Q: What is the target, and where does the binder sit?

A: It is a DUF1330 domain-containing protein from Haliea sp. SAOS-164. An antibody Fv is modelled against a strand, loop and helix on one side of the site, and a second helical stretch on the other. All structures and effects on binding here are computed, not measured.

Q: Here are the sequences, each numbered sequentially along its own chain.

Target: MRWPPGRDWWFNNMREKCQFLTAVQSNVPYVTERYPEARMTAYVIVDNDVIDPEPYREYLRLITPTVERYGGRYLVRAGRIHLHDTDWAPGRMVVIAFDDAAAARRWVEAEDVAPIHAMRRRHAHSRLVVIEGVDVAGDEPGVEGAA

Starting Fv: VH: QVQLQQSDAELVKPGASVKISCKASGYTFTANYLHWVKQKPEQGLEWIGYISPLLGTTKYNEKFKGKATLTADKSSSTAYMQLNSLTSEDSAVYFCKMNSYGYWGQGTTLTVSS VL: DIVMTQSQKFMSTSLGNRVSVTCKASQNVKKYVAWFQQKPGQSPKTLIYSASRRQSGVPDRFTGSGSGTDFTLTINNVQSEDLAEYFCQQLYSSPYTFGGGTKLEIK

Predicted structure:
Amino acid sequence: MRWPPGRDWWFNNMREKCQFLTAVQSNVPYVTERYPEARMTAYVIVDNDVIDPEPYREYLRLITPTVERYGGRYLVRAGRIHLHDTDWAPGRMVVIAFDDAAAARRWVEAEDVAPIHAMRRRHAHSRLVVIEGVDVAGDEPGVEGAA
Amino acid sequence: QVQLQQSDAELVKPGASVKISCKASGYTFTANYLHWVKQKPEQGLEWIGYISPLLGTTKYNEKFKGKATLTADKSSSTAYMQLNSLTSEDSAVYFCKMNSYGYWGQGTTLTVSS
Amino acid sequence: DIVMTQSQKFMSTSLGNRVSVTCKASQNVKKYVAWFQQKPGQSPKTLIYSASRRQSGVPDRFTGSGSGTDFTLTINNVQSEDLAEYFCQQLYSSPYTFGGGTKLEIK
């Protein structure tokens, strides 16, 4: 069992990339609060409640190759949902991993993909977020969320 | 504001062809399919087909294959339906519609009269 | 082709009442049904899509329900401006067929 030897990897990796600590001094919209240069895996999470299935299938055909082209990897693609907590009733769930948030944002914001993203928004009620994962080195995420 | 502006009413002779336009504004033309619907008094509404302006792909109700041809011009945000070999059965109001659920054009009345 | 049946061609009601317009599909169309209102001399207007979602700008007295084969448009607190014909349409599989319509009269 090799998960992880504690927080030492996390802190040492982050500190050795000290230029990333300028994130405390920067206004970049996506910033790890702890370390510069941390290349945390980022995820694009999409919840699609399909409105019209035939055009949505065309969207799927068009968007699929763009994910690989921009370095994304599907982790969940319309996987079976085993549990709904509370009144959230997600539709077709997608999780795509990227090497970091910048890579994820390049895909989401790419001009050549923009018409295809627009198809998604018209043929599904779509909610998309780009979110940073944790480094598995044992850091605890903050509890200050949406407030 | 979404708007679908259709071309004016047409009066044509049997055997002719007509091309009805639907100019879109207020939304991303290429992201949205345009549907065409026929309405005759006493016969209700019939779905003719759709076009994807991004892909140029079309799908037709089998009843209208060979009768209707759907095209789109991305540069002008305009969709077209051409109706061929017109007969009195083609006299109707024709609507364009944004997607399966969206906004409708004002309609174009076609009268085929000998 | 999927047949959409609106069994009542005419309905009559009074202001303030609740009415329900029904639509039955000949096979399972899941939630992919829309409802349209067409007032005399006008083009249709989308009220409901995905069986129960209201289009932007549609009063909340219009509600849609159902899935599978049986669908209902409910108009609460009927107003005089609700004088119209109401159509369902399935959007699950082409050809995207319409119901025959239900004309609502207000006494």
């Amino acid at each position: 069992m090799r998960w992880p030897p504690g927080r030492d990897w996390w802190f040492n990796n982050m500190r050795e990339k000290c230029q990333f600590l300028t994130a405390v001094q920067s206004n970049v919209p996506y910033v790890t609060e702890r370390y510069p240069e941390a290349r945390m895996t980022a995820y694009v999470i999409v919840d699609n409640d399909v409105i019209d299935p035939e055009p949505y299938r065309e969207y799927l055909r068009l968007i699929t190759p763009t994910v690989e082209r921009y370095g994304g990897r599907y982790l969940v693609r319309a996987g079976r949902i085993h549990l709904h907590d509370t009144d959230w009733a997600p539709g077709r769930m997608v999780v795509i991993a990227f090497d970091d948030a910048a890579a994820a944002r390049r895909w989401v914001e790419a001009e050549d993909v923009a018409p295809i993203h627009a198809m998604r928004r018209r043929h599904a009620h779509s909610r998309l977020v780009v979110i940073e994962g944790v480094d598995v080195a044992g850091d605890e995420p903050g509890v200050e969320g949406a407030a | 504001q979404v708007q679908l502006q259709q071309s004016d009413a047409e009066l044509v002779k049997p055997g002719a062809s007509v091309k009805i336009s639907c100019k879109a504004s207020g939304y991303t033309f290429t992201a949205n399919y345009l549907h065409w619907v026929k309405q005759k008094p006493e016969q209700g509404l019939e779905w003719i087909g759709y076009i994807s302006p991004l892909l140029g792909t079309t799908k037709y109700n089998e009843k209208f294959k060979g009768k209707a041809t759907l095209t789109a011009d991305k540069s002008s945000s305009t969709a077209y339906m051409q109706l061929n070999s017109l007969t009195s059965e083609d006299s109707a109001v024709y609507f364009c519609k944004m997607n399966s659920y969206g906004y409708w054009g004002q309609g174009t009345t076609l009268t085929v009269s000998s | 082709d999927i047949v959409m049946t609106q069994s009542q061609k005419f309905m009559s009601t009074s202001l303030g009442n609740r009415v329900s317009v029904t639509c039955k599909a000949s096979q399972n169309v899941k939630k992919y049904v829309a409802w349209f209102q067409q007032k005399p001399g006008q083009s249709p207007k989308t009220l409901i899509y995905s069986a129960s979602r209201r289009q932007s700008g549609v009063p909340d007295r219009f509600t849609g329900s159902g899935s599978g084969t049986d669908f209902t448009l409910t108009i609460n607190n009927v107003q005089s401006e609700d004088l119209a014909e109401y159509f369902c349409q399935q959007l699950y599989s082409s050809p995207y067929t319409f119901g025959g319509g239900t004309k609502l009269e207000i006494k």

Binder residues carry VH or VL, and the rest are the target's. What does VH A31→I do?

A: It is expected to enhance affinity. In CDR-H1, alanine touches A118 and makes a backbone hydrogen bond to H123. Isoleucine keeps both and reaches M119, probably adding useful nonpolar packing, although VH L54 loses contact with P115. This candidate becomes the running best.

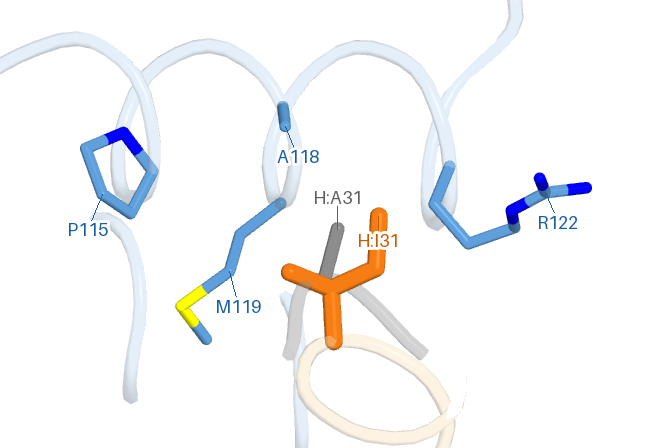
VH A31→I near P115, A118, M119 and R122, with the old side chain gray, the new one orange and target residues blue. Throughout, dashed lines are the polar contacts of just the one model drawn; the text goes by what most predictions agree on, which may be fewer bonds.

Q: What about VH I31→M, VH N32→W and VL K31→H together?

A: Predicted binding is much weaker, and no reliable pose emerges. In the running best, VH N32 hydrogen-bonds to R122, while VL K31 pairs with D49 and bonds to the V50 backbone. Disturbing those polar links may be costly, but no single swap can be blamed.

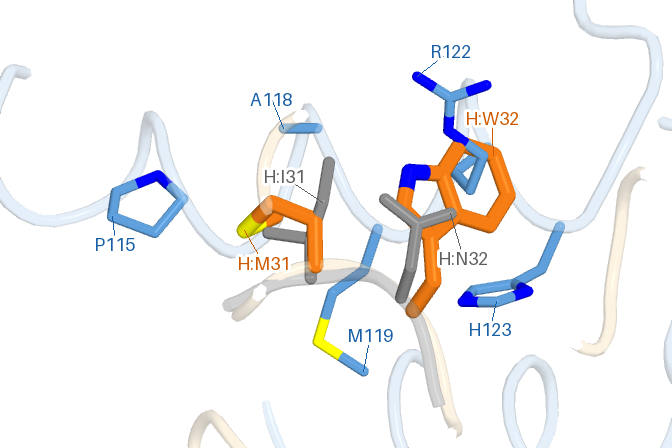
VH I31→M and VH N32→W, overlaid on the earlier pose near A118, M119, R122 and H123.

Q: And VH S100→I with VL K31→A and VL S50→A?

A: The combination is expected to hurt badly, and its placement is uncertain. It removes the VH S100 hydroxyl, a partner for D52, and the VL K31 charge facing D49. VL S50 only grazes V50 and I51. The three effects cannot be separated.

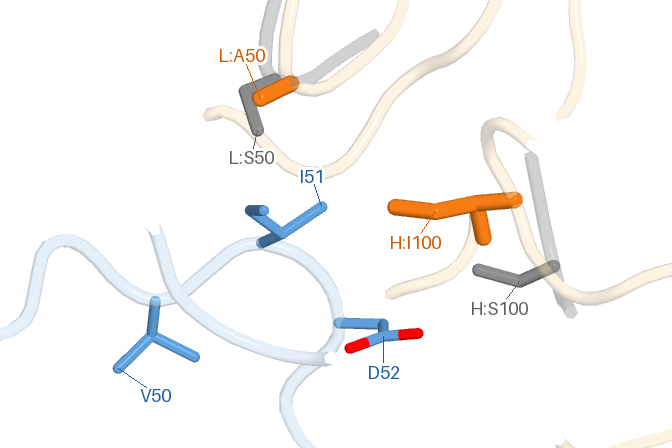
VH S100→I and VL S50→A beside V50, I51 and D52.

Q: How does VL Y32→M fare?

A: It is computed to be strongly unfavorable, with no dependable pose. This CDR-L1 tyrosine rests against V50, I51 and P53. A slim, flexible methionine probably cannot replace a broad ring on that nonpolar patch.

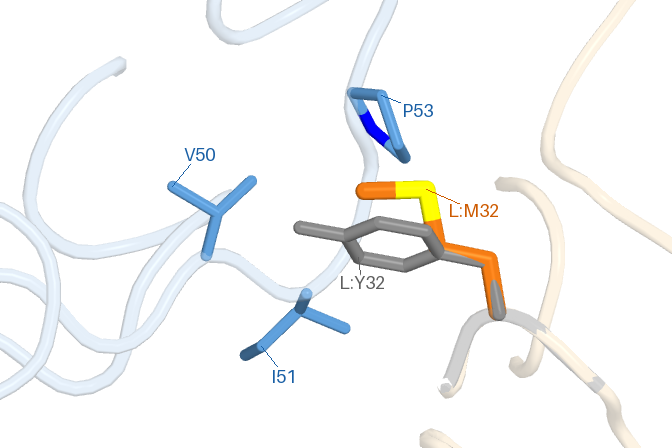
VL Y32→M, overlaid on the earlier pose beside V50, I51 and P53.

Q: What happens with VH N99→R?

A: It is expected to reduce affinity. In CDR-H3, asparagine only skims D52, R122 and H123. Arginine packs against R122 and bonds to its backbone, but brings two positive charges together. Hydrogen bonds from VH I31 to H123, VH Y50 to E54 and VH Y101 to the R122 backbone disappear, suggesting repulsion or crowding.

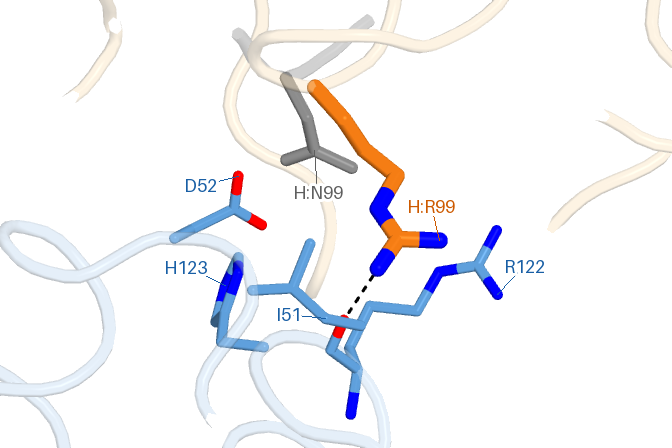
VH N99→R among I51, D52, R122 and H123.

Q: And VH Y33→T?

A: Predicted binding is weaker. Threonine still touches P55, as this CDR-H1 tyrosine does, but VH Y50 loses its hydrogen bond to E54 and VH S100 its bond to D52. The larger side chain may help position those neighbors.

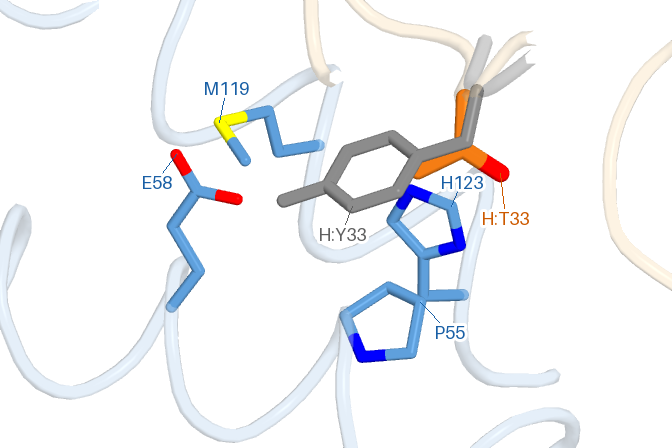
VH Y33→T near P55, E58, M119 and H123.

Q: What does VH I31→L do?

A: It is expected to hurt. Leucine keeps the A118 contact and the backbone bond to H123, but misses M119. Since the two side chains are equal in size, branching probably matters here.

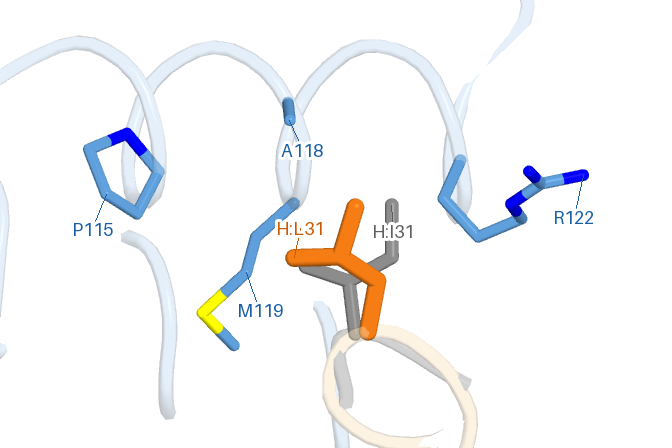
VH I31→L near P115, A118, M119 and R122.

Q: How about VH N99→S?

A: This swap is computed to be favorable and joins VH I31 in the running best. Serine settles against D52, which asparagine hardly reaches. VH S100 gains hydrogen bonds to the I51 backbone and to D52, and VH I31 now touches R122. A smaller residue may let CDR-H3 sit closer.

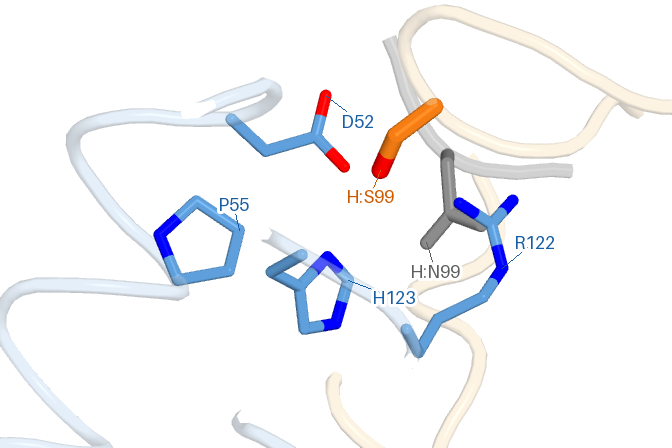
VH N99→S among D52, P55, R122 and H123.

Q: What comes of VH Y33→F?

A: It is expected to reduce affinity. Phenylalanine touches E54 and E58 as well as P55, and VH S52 and VH T57 gain hydrogen bonds to E58, while VH S100 loses its bond to the I51 backbone. The contacts do not readily explain the decline, though the missing hydroxyl may matter.

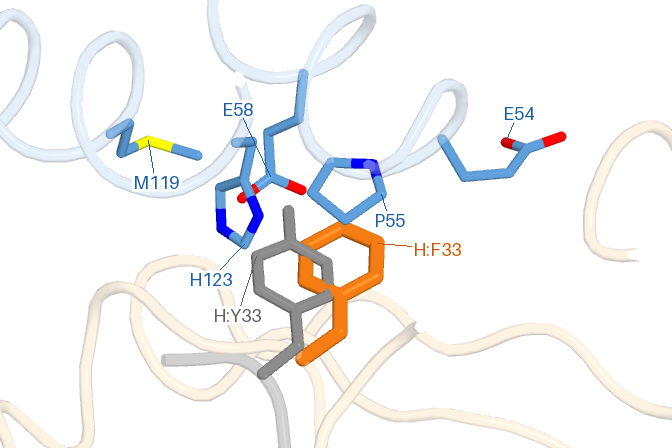
VH Y33→F near E54, P55, E58, M119 and H123.

Q: And VH Y33→S?

A: Predicted binding is far weaker. Serine scarcely reaches P55, and VH Y50 loses its bond to E54. Together with threonine and phenylalanine, this suggests the position wants both tyrosine's ring and its hydroxyl.

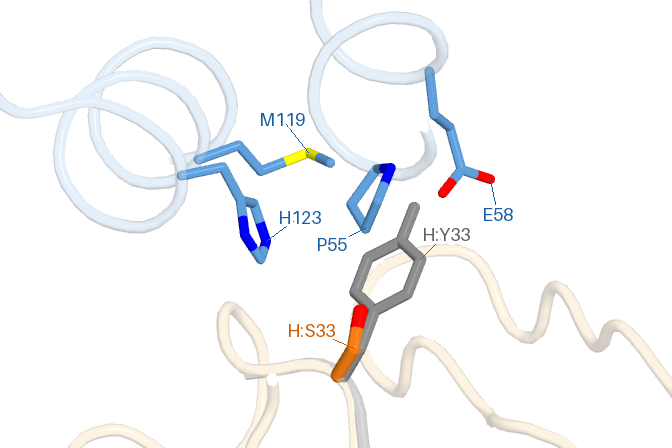
VH Y33→S near P55, E58, M119 and H123.

Q: What about VL Y49→E?

A: It is computed to be very unfavorable. This framework tyrosine lies against I51 and H125 and hydrogen-bonds to H125. Glutamate keeps that bond and the I51 contact, but not the packing on H125. Several VH contacts also rearrange, so a hydrogen bond alone seems insufficient.

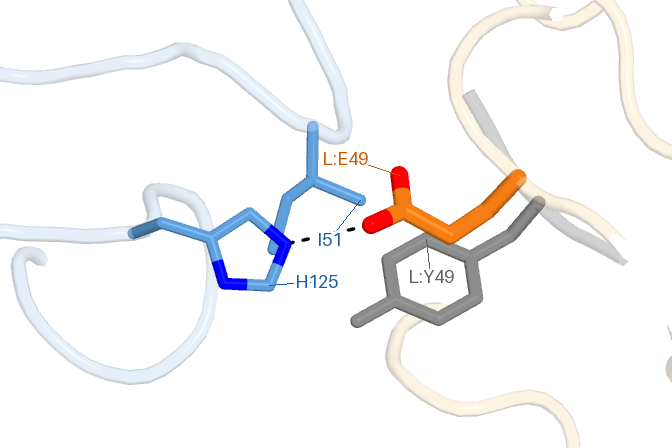
VL Y49→E beside I51 and H125.

Q: How does VL S50→N compare?

A: Predicted binding is essentially unchanged, so the running best keeps serine. In CDR-L2, asparagine turns a glancing contact into packing on I51 and a hydrogen bond to its backbone. VH Y101 meanwhile loses its bond to the R122 backbone, which may cancel the gain.

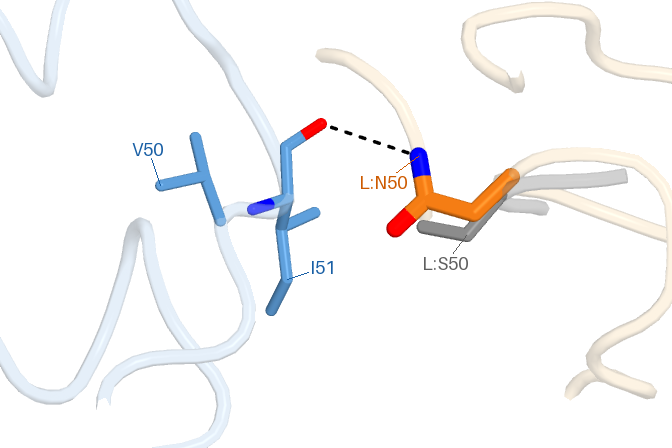
VL S50→N beside V50 and I51.

Q: And VL Y49→H?

A: It is expected to reduce affinity sharply. Histidine still touches I51 but neither packs against H125 nor bonds to it. Like glutamate, it probably lacks the span to cover both residues.

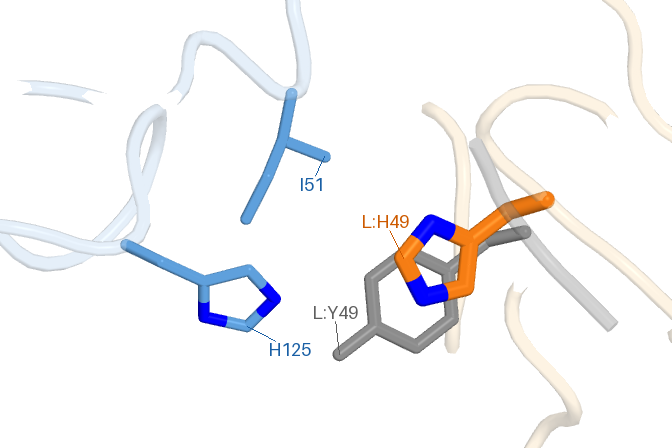
VL Y49→H beside I51 and H125.

Q: What do VH I31→L, VH Y101→W and VL Y49→L do together?

A: They are expected to hurt greatly, and the pose is unresolved. VH I31→L is already unfavorable alone in an earlier design. The other swaps replace the tyrosines linking I51 to R122 and to H125, respectively. Each could contribute, in unknown shares.

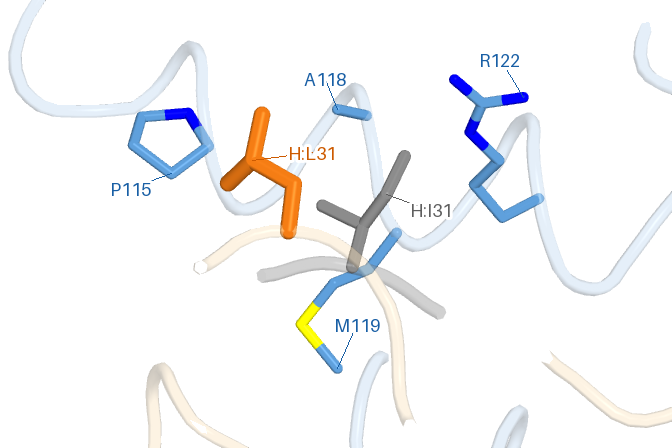
VH I31→L near P115, A118, M119 and R122.

Q: What about VH I31→A, VH N32→D and VL L91→Y?

A: Predicted binding is stronger, making this candidate the running best. Alanine gives up contact with M119 and R122. Aspartate turns a hydrogen bond to R122 into a salt bridge, despite lying near the like-charged D52. In CDR-L3, tyrosine packs against P53, which leucine only brushes. The salt bridge and ring plausibly outweigh the losses, but neither is isolated.

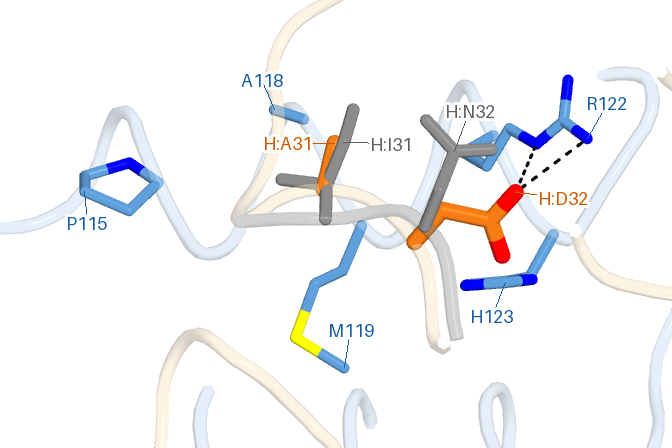
VH I31→A and VH N32→D near P115, A118, M119, R122 and H123.

Q: Which design is best overall?

A: That last candidate, with a confidently modelled interface and far stronger predicted binding than the start. It carries VH N32→D, VH N99→S and VL L91→Y, with VH position 31 back at alanine.

Final Fv: VH: QVQLQQSDAELVKPGASVKISCKASGYTFTADYLHWVKQKPEQGLEWIGYISPLLGTTKYNEKFKGKATLTADKSSSTAYMQLNSLTSEDSAVYFCKMSSYGYWGQGTTLTVSS VL: DIVMTQSQKFMSTSLGNRVSVTCKASQNVKKYVAWFQQKPGQSPKTLIYSASRRQSGVPDRFTGSGSGTDFTLTINNVQSEDLAEYFCQQYYSSPYTFGGGTKLEIK

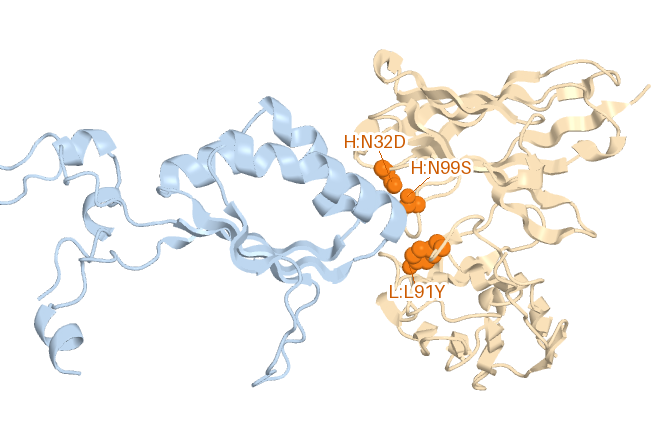
The whole final complex, with the target pale blue, the binder pale orange and side chains that differ from the start as orange spheres.

Q: What does this target want from a binder?

A: The predictions favor tyrosines at VL 32 over V50, I51 and P53, at VL 49 across I51 and H125, and at VH 33 against P55. They also favor a small serine at VH 99 beside D52. At VH 31, isoleucine beats alanine and leucine as a lone swap, yet is dispensable.

With less direct evidence, they favor VH D32 and VH Y101 facing R122, VL Y91 on P53, VH S100 bonding to D52, and positive VL K31 and VL R53 beside D49. They disfavor arginine at VH 99, close to R122, and replacing the tyrosines at VH 33, VL 32 or VL 49, even when a substitute adds contacts.